# Fitting a nanobody to an ATP synthase delta/epsilon domain

The target is an ATP synthase F1 complex delta/epsilon subunit N-terminal domain-containing protein from Clostridia.

Target sequence: MKSFALKILTPERTAFDGIVECLTVTDVNGLVTVLSGHAPMVSVLAPGPLMLLADGKKHIGQTSAGLLHVTREETAVIVDSFEWDAEPKE

Starting nanobody, numbered sequentially along the chain: QVQLQESGGGLVQAGGSLRLSCAASGSISSIRIAGWYRQAPGKQREFVAISLGGRAEYAGSVKGRFTISRDNAKNTVYLQMNSLEPEDTAVYYCNVLVRGTLYWGQGTQVTVSA

Every structure and binding outcome here is a computed prediction, not a measurement.

## 1. Ile28Val and Leu52Ile

Ile28Val with Leu52Ile: a better binder than the starting design, by prediction. In the binder's CDR2 loop, Leu52 rests against target Leu9 and Thr10. Isoleucine keeps those contacts and also reaches Pro11 and Ile78, perhaps because branching nearer the backbone suits this largely nonpolar patch. Position 28, in CDR1, has no lasting contact before or after, so 52 is the likelier contributor, though the swaps are not separated. This mutant becomes the reference, the best design so far and the base for further swaps.

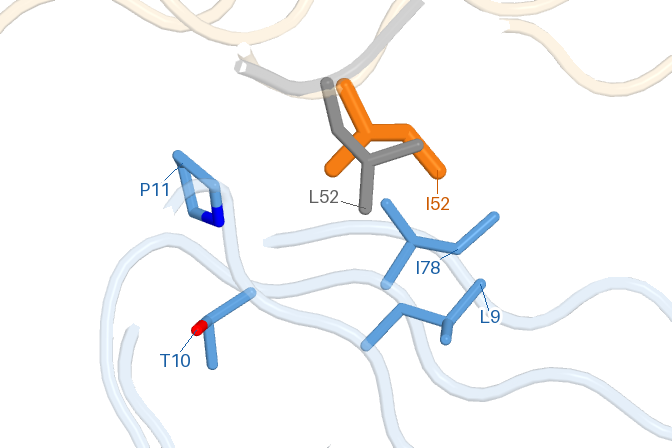
Leu52Ile, with the old side chain in gray, the new one in orange, and target Leu9, Thr10, Pro11 and Ile78 in blue. These views use one predicted model apiece and draw its polar contacts as dashes; the text counts only contacts that most of the models share.

## 2. Ser30Asn and Ile52Val

Owing to Ser30Asn and Ile52Val, the complex is predicted to strengthen. Valine is also beta-branched and keeps isoleucine's partners with one carbon fewer. CDR1 position 30 does not engage the target in either form, while binder Glu57 regains a contact with target Leu9 seen in the starting design. These small differences do not clearly explain the gain. Both swaps enter the reference.

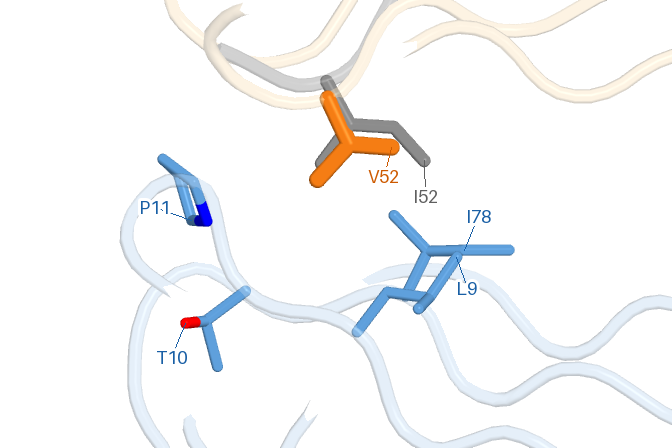
Ile52Val beside target Leu9, Thr10, Pro11 and Ile78.

## 3. Gly53Ser and Asn95Gly

Given Gly53Ser and Asn95Gly, the nanobody is expected to bind less readily. In CDR2, Gly53 only grazes target Pro11, whereas serine lies against it and hydrogen-bonds to its backbone. In CDR3, position 95 gives up a faint touch on target Leu67. Elsewhere, binder Arg55 lets go of target Arg13, and binder Glu57 of target Leu9. A new hydrogen bond may not repay what is lost around it. The reference stands.

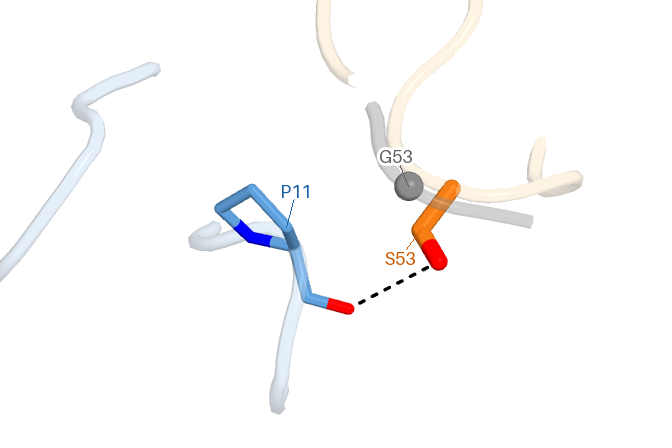
Gly53Ser next to target Pro11.

## 4. Arg32Lys and Gly53Phe

In the presence of Arg32Lys and Gly53Phe, predicted binding is greatly diminished. The reference's CDR1 Arg32 leans on target Pro11 and forms salt bridges with Glu12 and Asp80. The mutant cannot be placed reliably on the target, so its contacts are unknown. Lysine keeps the charge but may not span those acids, and phenylalanine may crowd the space beside Pro11. Neither swap is kept.

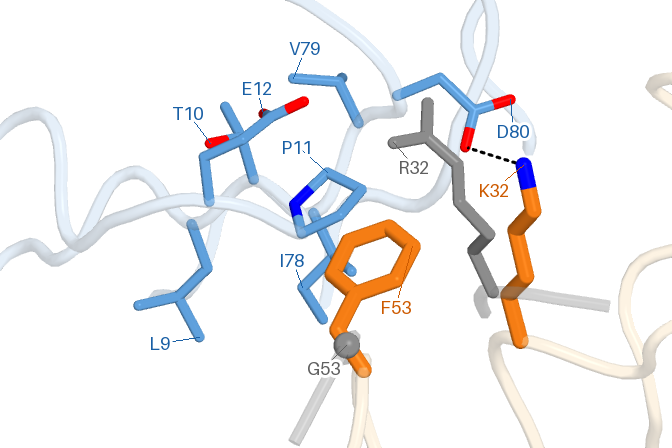
Gly53Phe and Arg32Lys among target residues including Pro11, Glu12 and Asp80.

## 5. Ile33Val and Gly54Leu

Ile33Val with Gly54Leu: a far worse binder, as modelled. CDR1 Ile33 nestles among target Pro11, Ile78, Val79 and Asp80, but the shorter valine reaches only Pro11. In CDR2, Leu54 loses glycine's light touch on Pro11. Binder Tyr37 and Leu97 pick up some packing, while Arg55 and Glu57 shed some. An underfilled site at 33 or a strained loop at 54 could each be responsible, and both swaps are dropped.

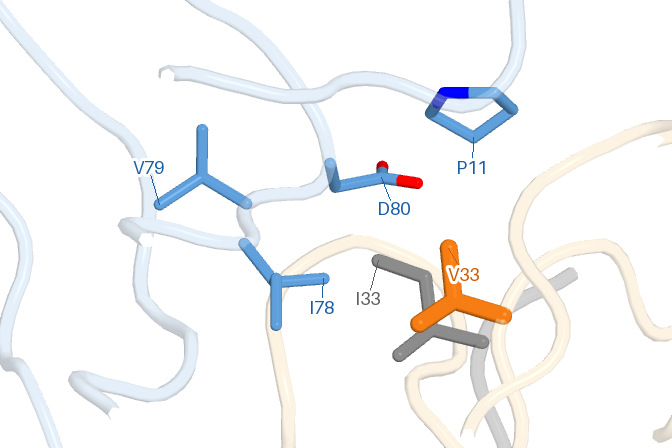
Ile33Val with target Pro11, Ile78, Val79 and Asp80.

## 6. Asn95Ser and Leu97Ser

With Asn95Ser and Leu97Ser, the modelled complex weakens. CDR3 Leu97 lies against target Ala65 and Asp80, and serine exchanges that packing for a hydrogen bond to Asp80. Ser95 no longer brushes target Leu67, and binder Glu57 comes off target Leu9. Hydrogen bonds must compete with water, so this one may be worth less than the surface leucine covers. The reference is unchanged.

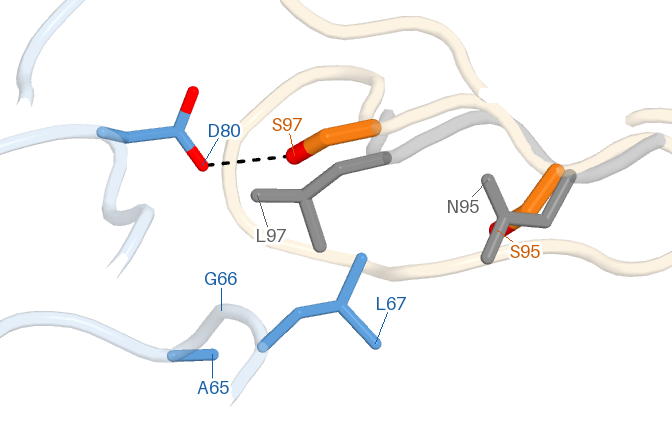
Leu97Ser and Asn95Ser near target Ala65, Gly66, Leu67 and Asp80.

## 7. Val52Asn and Gly53Ile

Carrying Val52Asn and Gly53Ile, the nanobody is predicted to bind far less readily. No trustworthy bound arrangement emerges, so we reason from the reference. Asparagine would bring a polar amide to the patch around target Leu9 and Ile78 that valine covers, and isoleucine would add bulk beside target Pro11. Every mutant that replaces Gly53 fares worse, though always with a second swap present. We keep the reference.

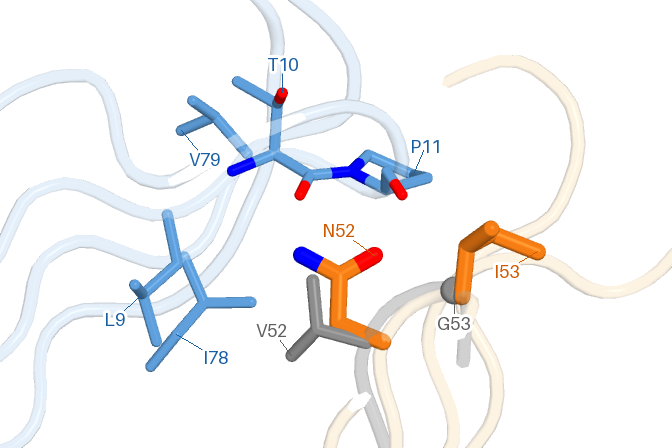
Val52Asn and Gly53Ile laid onto the reference's pose, with target Leu9, Thr10, Pro11, Ile78 and Val79.

## 8. Ile33Tyr and Arg55Lys

With Ile33Tyr and Arg55Lys present, computed binding falls sharply. In the reference, Ile33 fits between target Pro11 and the stretch from Ile78 to Asp80. CDR2 Arg55 lies along target Arg13 and hydrogen-bonds to the backbone at Thr10 and Arg13. The mutant's placement is too uncertain to yield contacts. Tyrosine's ring may be too large for the isoleucine site, but this pair alone cannot assign the loss. Neither swap goes forward.

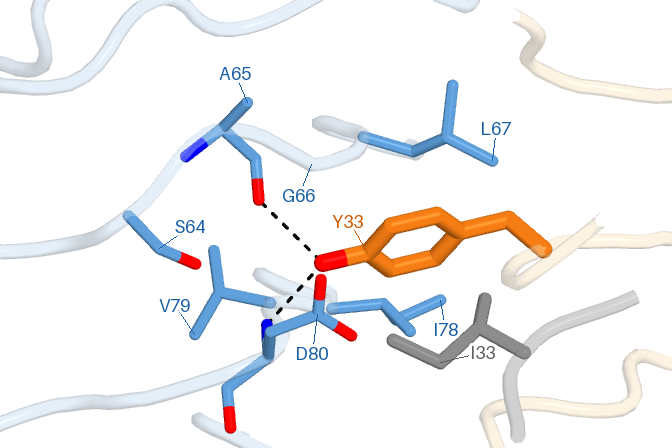
Ile33Tyr with target Ser64 to Leu67 and Ile78 to Asp80.

## 9. Arg55Leu and Leu97Val

Arg55Leu with Leu97Val: predicted to be a much poorer binder. Again there is no dependable complex to inspect. A leucine side chain at 55 cannot donate hydrogen bonds to the target, and valine at 97 may fall short of target Ala65 and Asp80. Either could matter, and both are set aside.

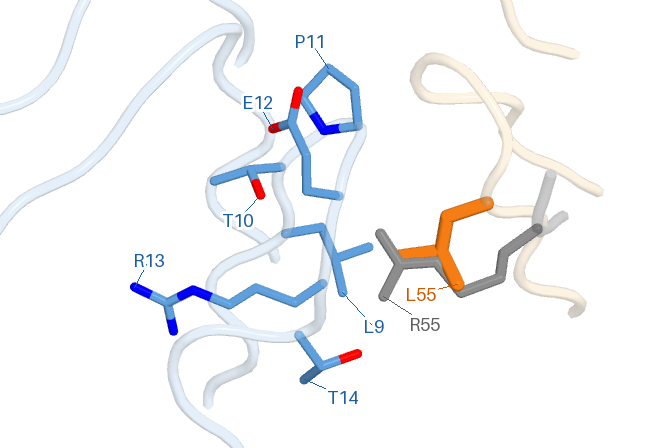
Arg55Leu beside the target segment from Leu9 to Thr14.

## 10. Arg32His and Asn95Lys

Owing to Arg32His and Asn95Lys, the complex is expected to weaken severely. Its geometry is unresolved. Histidine is shorter than arginine and mostly neutral, so it is probably a poor partner for target Glu12 and Asp80. Lysine at 95 would also put a long, charged side chain near the target's nonpolar Leu67. The reference holds.

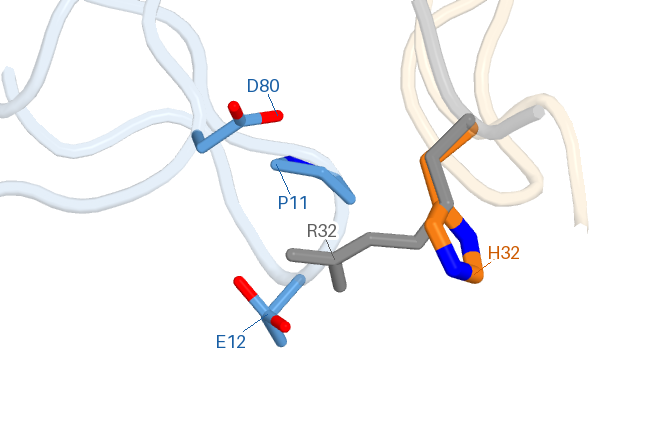
Arg32His with target Pro11, Glu12 and Asp80.

## 11. Ile50Trp and Leu97Asp

Given Ile50Trp and Leu97Asp, the nanobody binds far less readily in the prediction. It finds no convincing position on the target. In the reference, CDR2 Ile50 sits against target His69 and Ile78, where tryptophan may simply not fit. Aspartate at 97 would replace leucine's packing with a negative charge beside target Asp80, inviting repulsion. Both swaps are discarded.

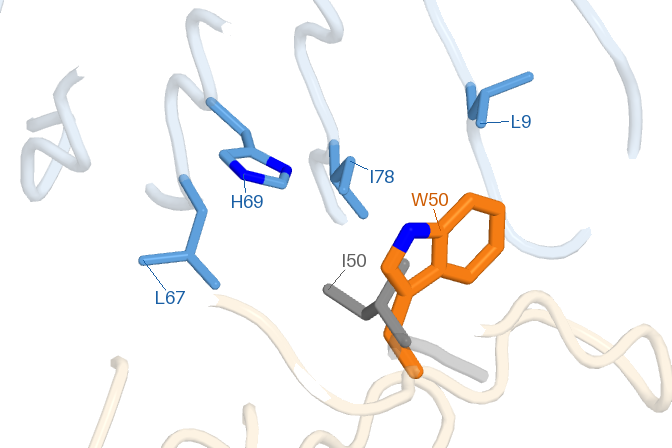
Ile50Trp among target Leu9, Leu67, His69 and Ile78.

## 12. Asn95Asp and Leu102Asn

In the presence of Asn95Asp and Leu102Asn, modelled binding appears diminished. CDR3 Leu102 covers target Val44 and Leu67. Asparagine stays on Leu67 and adds a hydrogen bond to the backbone of target Gly66, but loses Val44. Asp95 skims Leu67 much as asparagine does, although its new charge could carry a cost. As in mutant 6, trading nonpolar contact for a hydrogen bond seems unprofitable. The reference stays.

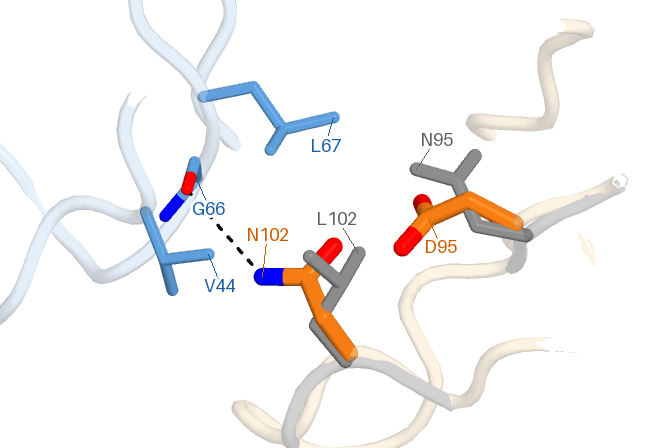
Leu102Asn and Asn95Asp near target Val44, Gly66 and Leu67.

## 13. Ile50Gly

Ile50Gly alone: a far worse binder, by computation. Removing the side chain erases its packing against target His69 and Ile78, and no other contact changes. Here the loss belongs to a single swap. Glycine probably leaves a cavity in the interface and may loosen the binder's backbone too. Ile50 is retained.

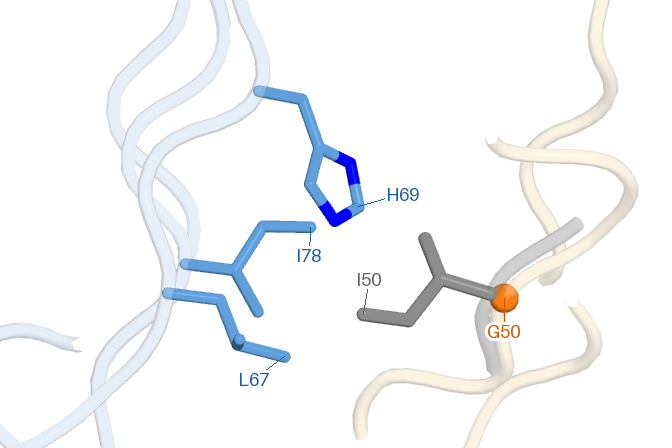
Ile50Gly with target Leu67, His69 and Ile78.

## 14. Val52Arg and Glu57Ser

With Val52Arg and Glu57Ser, the predicted complex weakens greatly. Arg52 still meets target Leu9 and Thr10, and hydrogen-bonds to the Thr10 backbone, but abandons Pro11 and Ile78. Also in CDR2, Ser57 loses glutamate's salt bridge to target Lys7 and its contact with Leu9. Binder Ile33, Ile50 and Arg55 each lose part of their hold as well. Apparently these losses outweigh both the removal of a like charge near target Glu74 and a new hydrogen bond from the binder's Gly100 backbone to target Asp80. Neither swap is adopted.

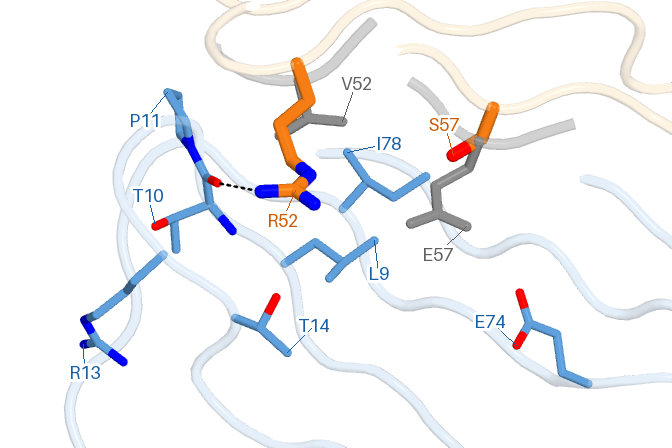
Val52Arg and Glu57Ser with target residues including Leu9, Thr10, Pro11, Glu74 and Ile78.

## 15. Leu102Val

Carrying Leu102Val, the nanobody is predicted to bind more readily. Valine touches target Val44 and Leu67 just as leucine does, so the contacts alone do not explain the gain. A compact, beta-branched side chain may fit more neatly or lose less freedom on binding, and unlike asparagine it keeps the site nonpolar. This mutant becomes the reference.

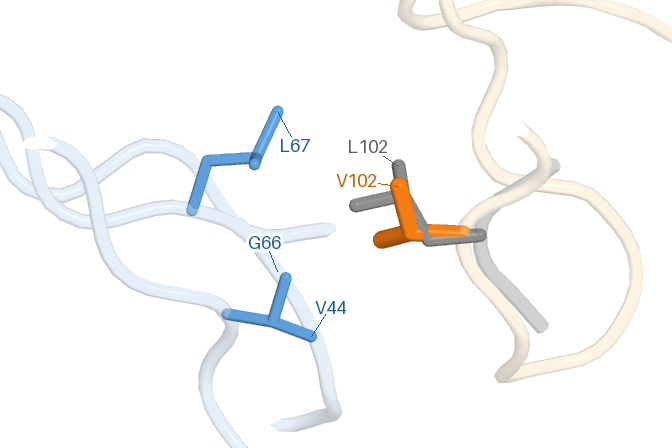
Leu102Val beside target Val44, Gly66 and Leu67.

## 16. Arg32Trp and Gly54Leu

With Arg32Trp and Gly54Leu present, expected binding is much reduced. Tryptophan still rests on target Pro11 but cannot form arginine's salt bridges to Glu12 and Asp80. Leu54 again finds no steady partner. Lost charge pairing is a plausible cause, yet Gly54Leu also occurs in mutant 5 and may do harm of its own. Both swaps are left behind.

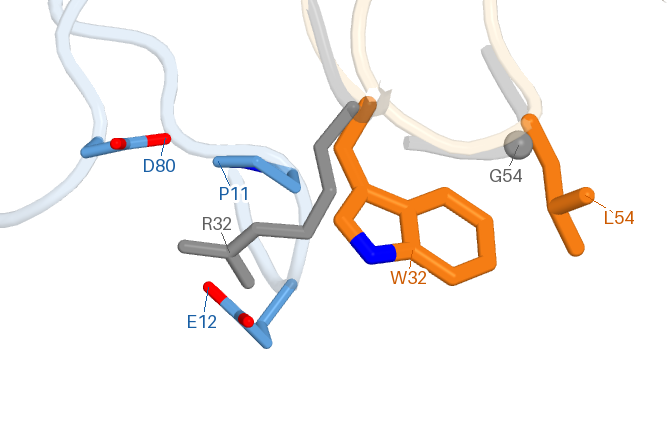
Arg32Trp and Gly54Leu near target Pro11, Glu12 and Asp80.

## 17. Arg55Lys

Arg55Lys alone: probably a neutral change in predicted binding. Lysine gives up arginine's hydrogen bonds to the target backbone at Thr10 and Arg13, along with its packing on Arg13, and bonds to target Thr14 instead. Another long, positive hydrogen-bond donor thus seems to serve about as well. This points to Ile33Tyr, alone or in combination, as the source of the large loss in mutant 8. The reference keeps Arg55.

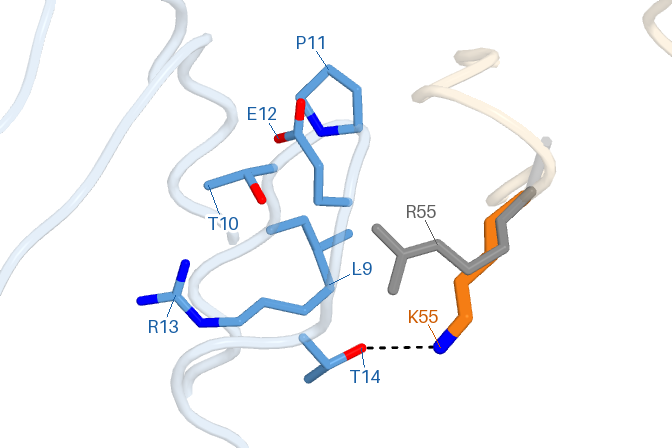
Arg55Lys with target residues including Thr10, Arg13 and Thr14.

## What this target wants from a binder

The best design is mutant 15, which carries Ile28Val, Ser30Asn, Leu52Val and Leu102Val and is predicted to bind far better than the starting nanobody.

Final sequence: QVQLQESGGGLVQAGGSLRLSCAASGSVSNIRIAGWYRQAPGKQREFVAISVGGRAEYAGSVKGRFTISRDNAKNTVYLQMNSLEPEDTAVYYCNVLVRGTVYWGQGTQVTVSA

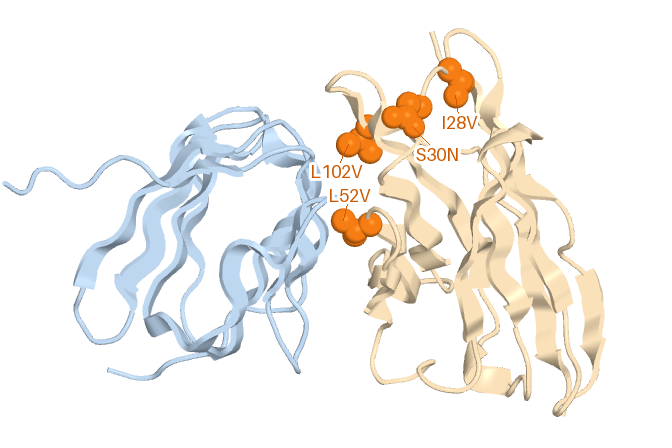
The whole final complex, with the target in pale blue, the binder in pale orange, and side chains that differ from the start as orange spheres.

The predictions favor a core of medium-sized nonpolar side chains. Binder Ile33, Ile50 and Val52 surround target Ile78 and extend to Leu9, Pro11 and His69. In CDR3, Leu97 covers target Ala65 and Asp80, while Val102 covers target Val44 and Leu67. Single swaps give the clearest evidence, supporting isoleucine over glycine at 50 and valine over leucine at 102. The binder's framework aromatics Tyr37 and Phe47 also meet target His69, but are never varied.

Around that core, the predictions favor polar partners: arginine at 32 for target Glu12 and Asp80, glutamate at 57 for target Lys7, and either arginine or lysine at 55.

They disfavor emptying or overfilling positions 33 and 50, placing polar or charged groups at 52, 97 or 102, and replacing Gly53, Gly54 or Asn95. Most of these preferences come from paired swaps and remain tentative for any one position. Across the mutants, preserving snug nonpolar packing is predicted to serve better than exchanging it for a new hydrogen bond.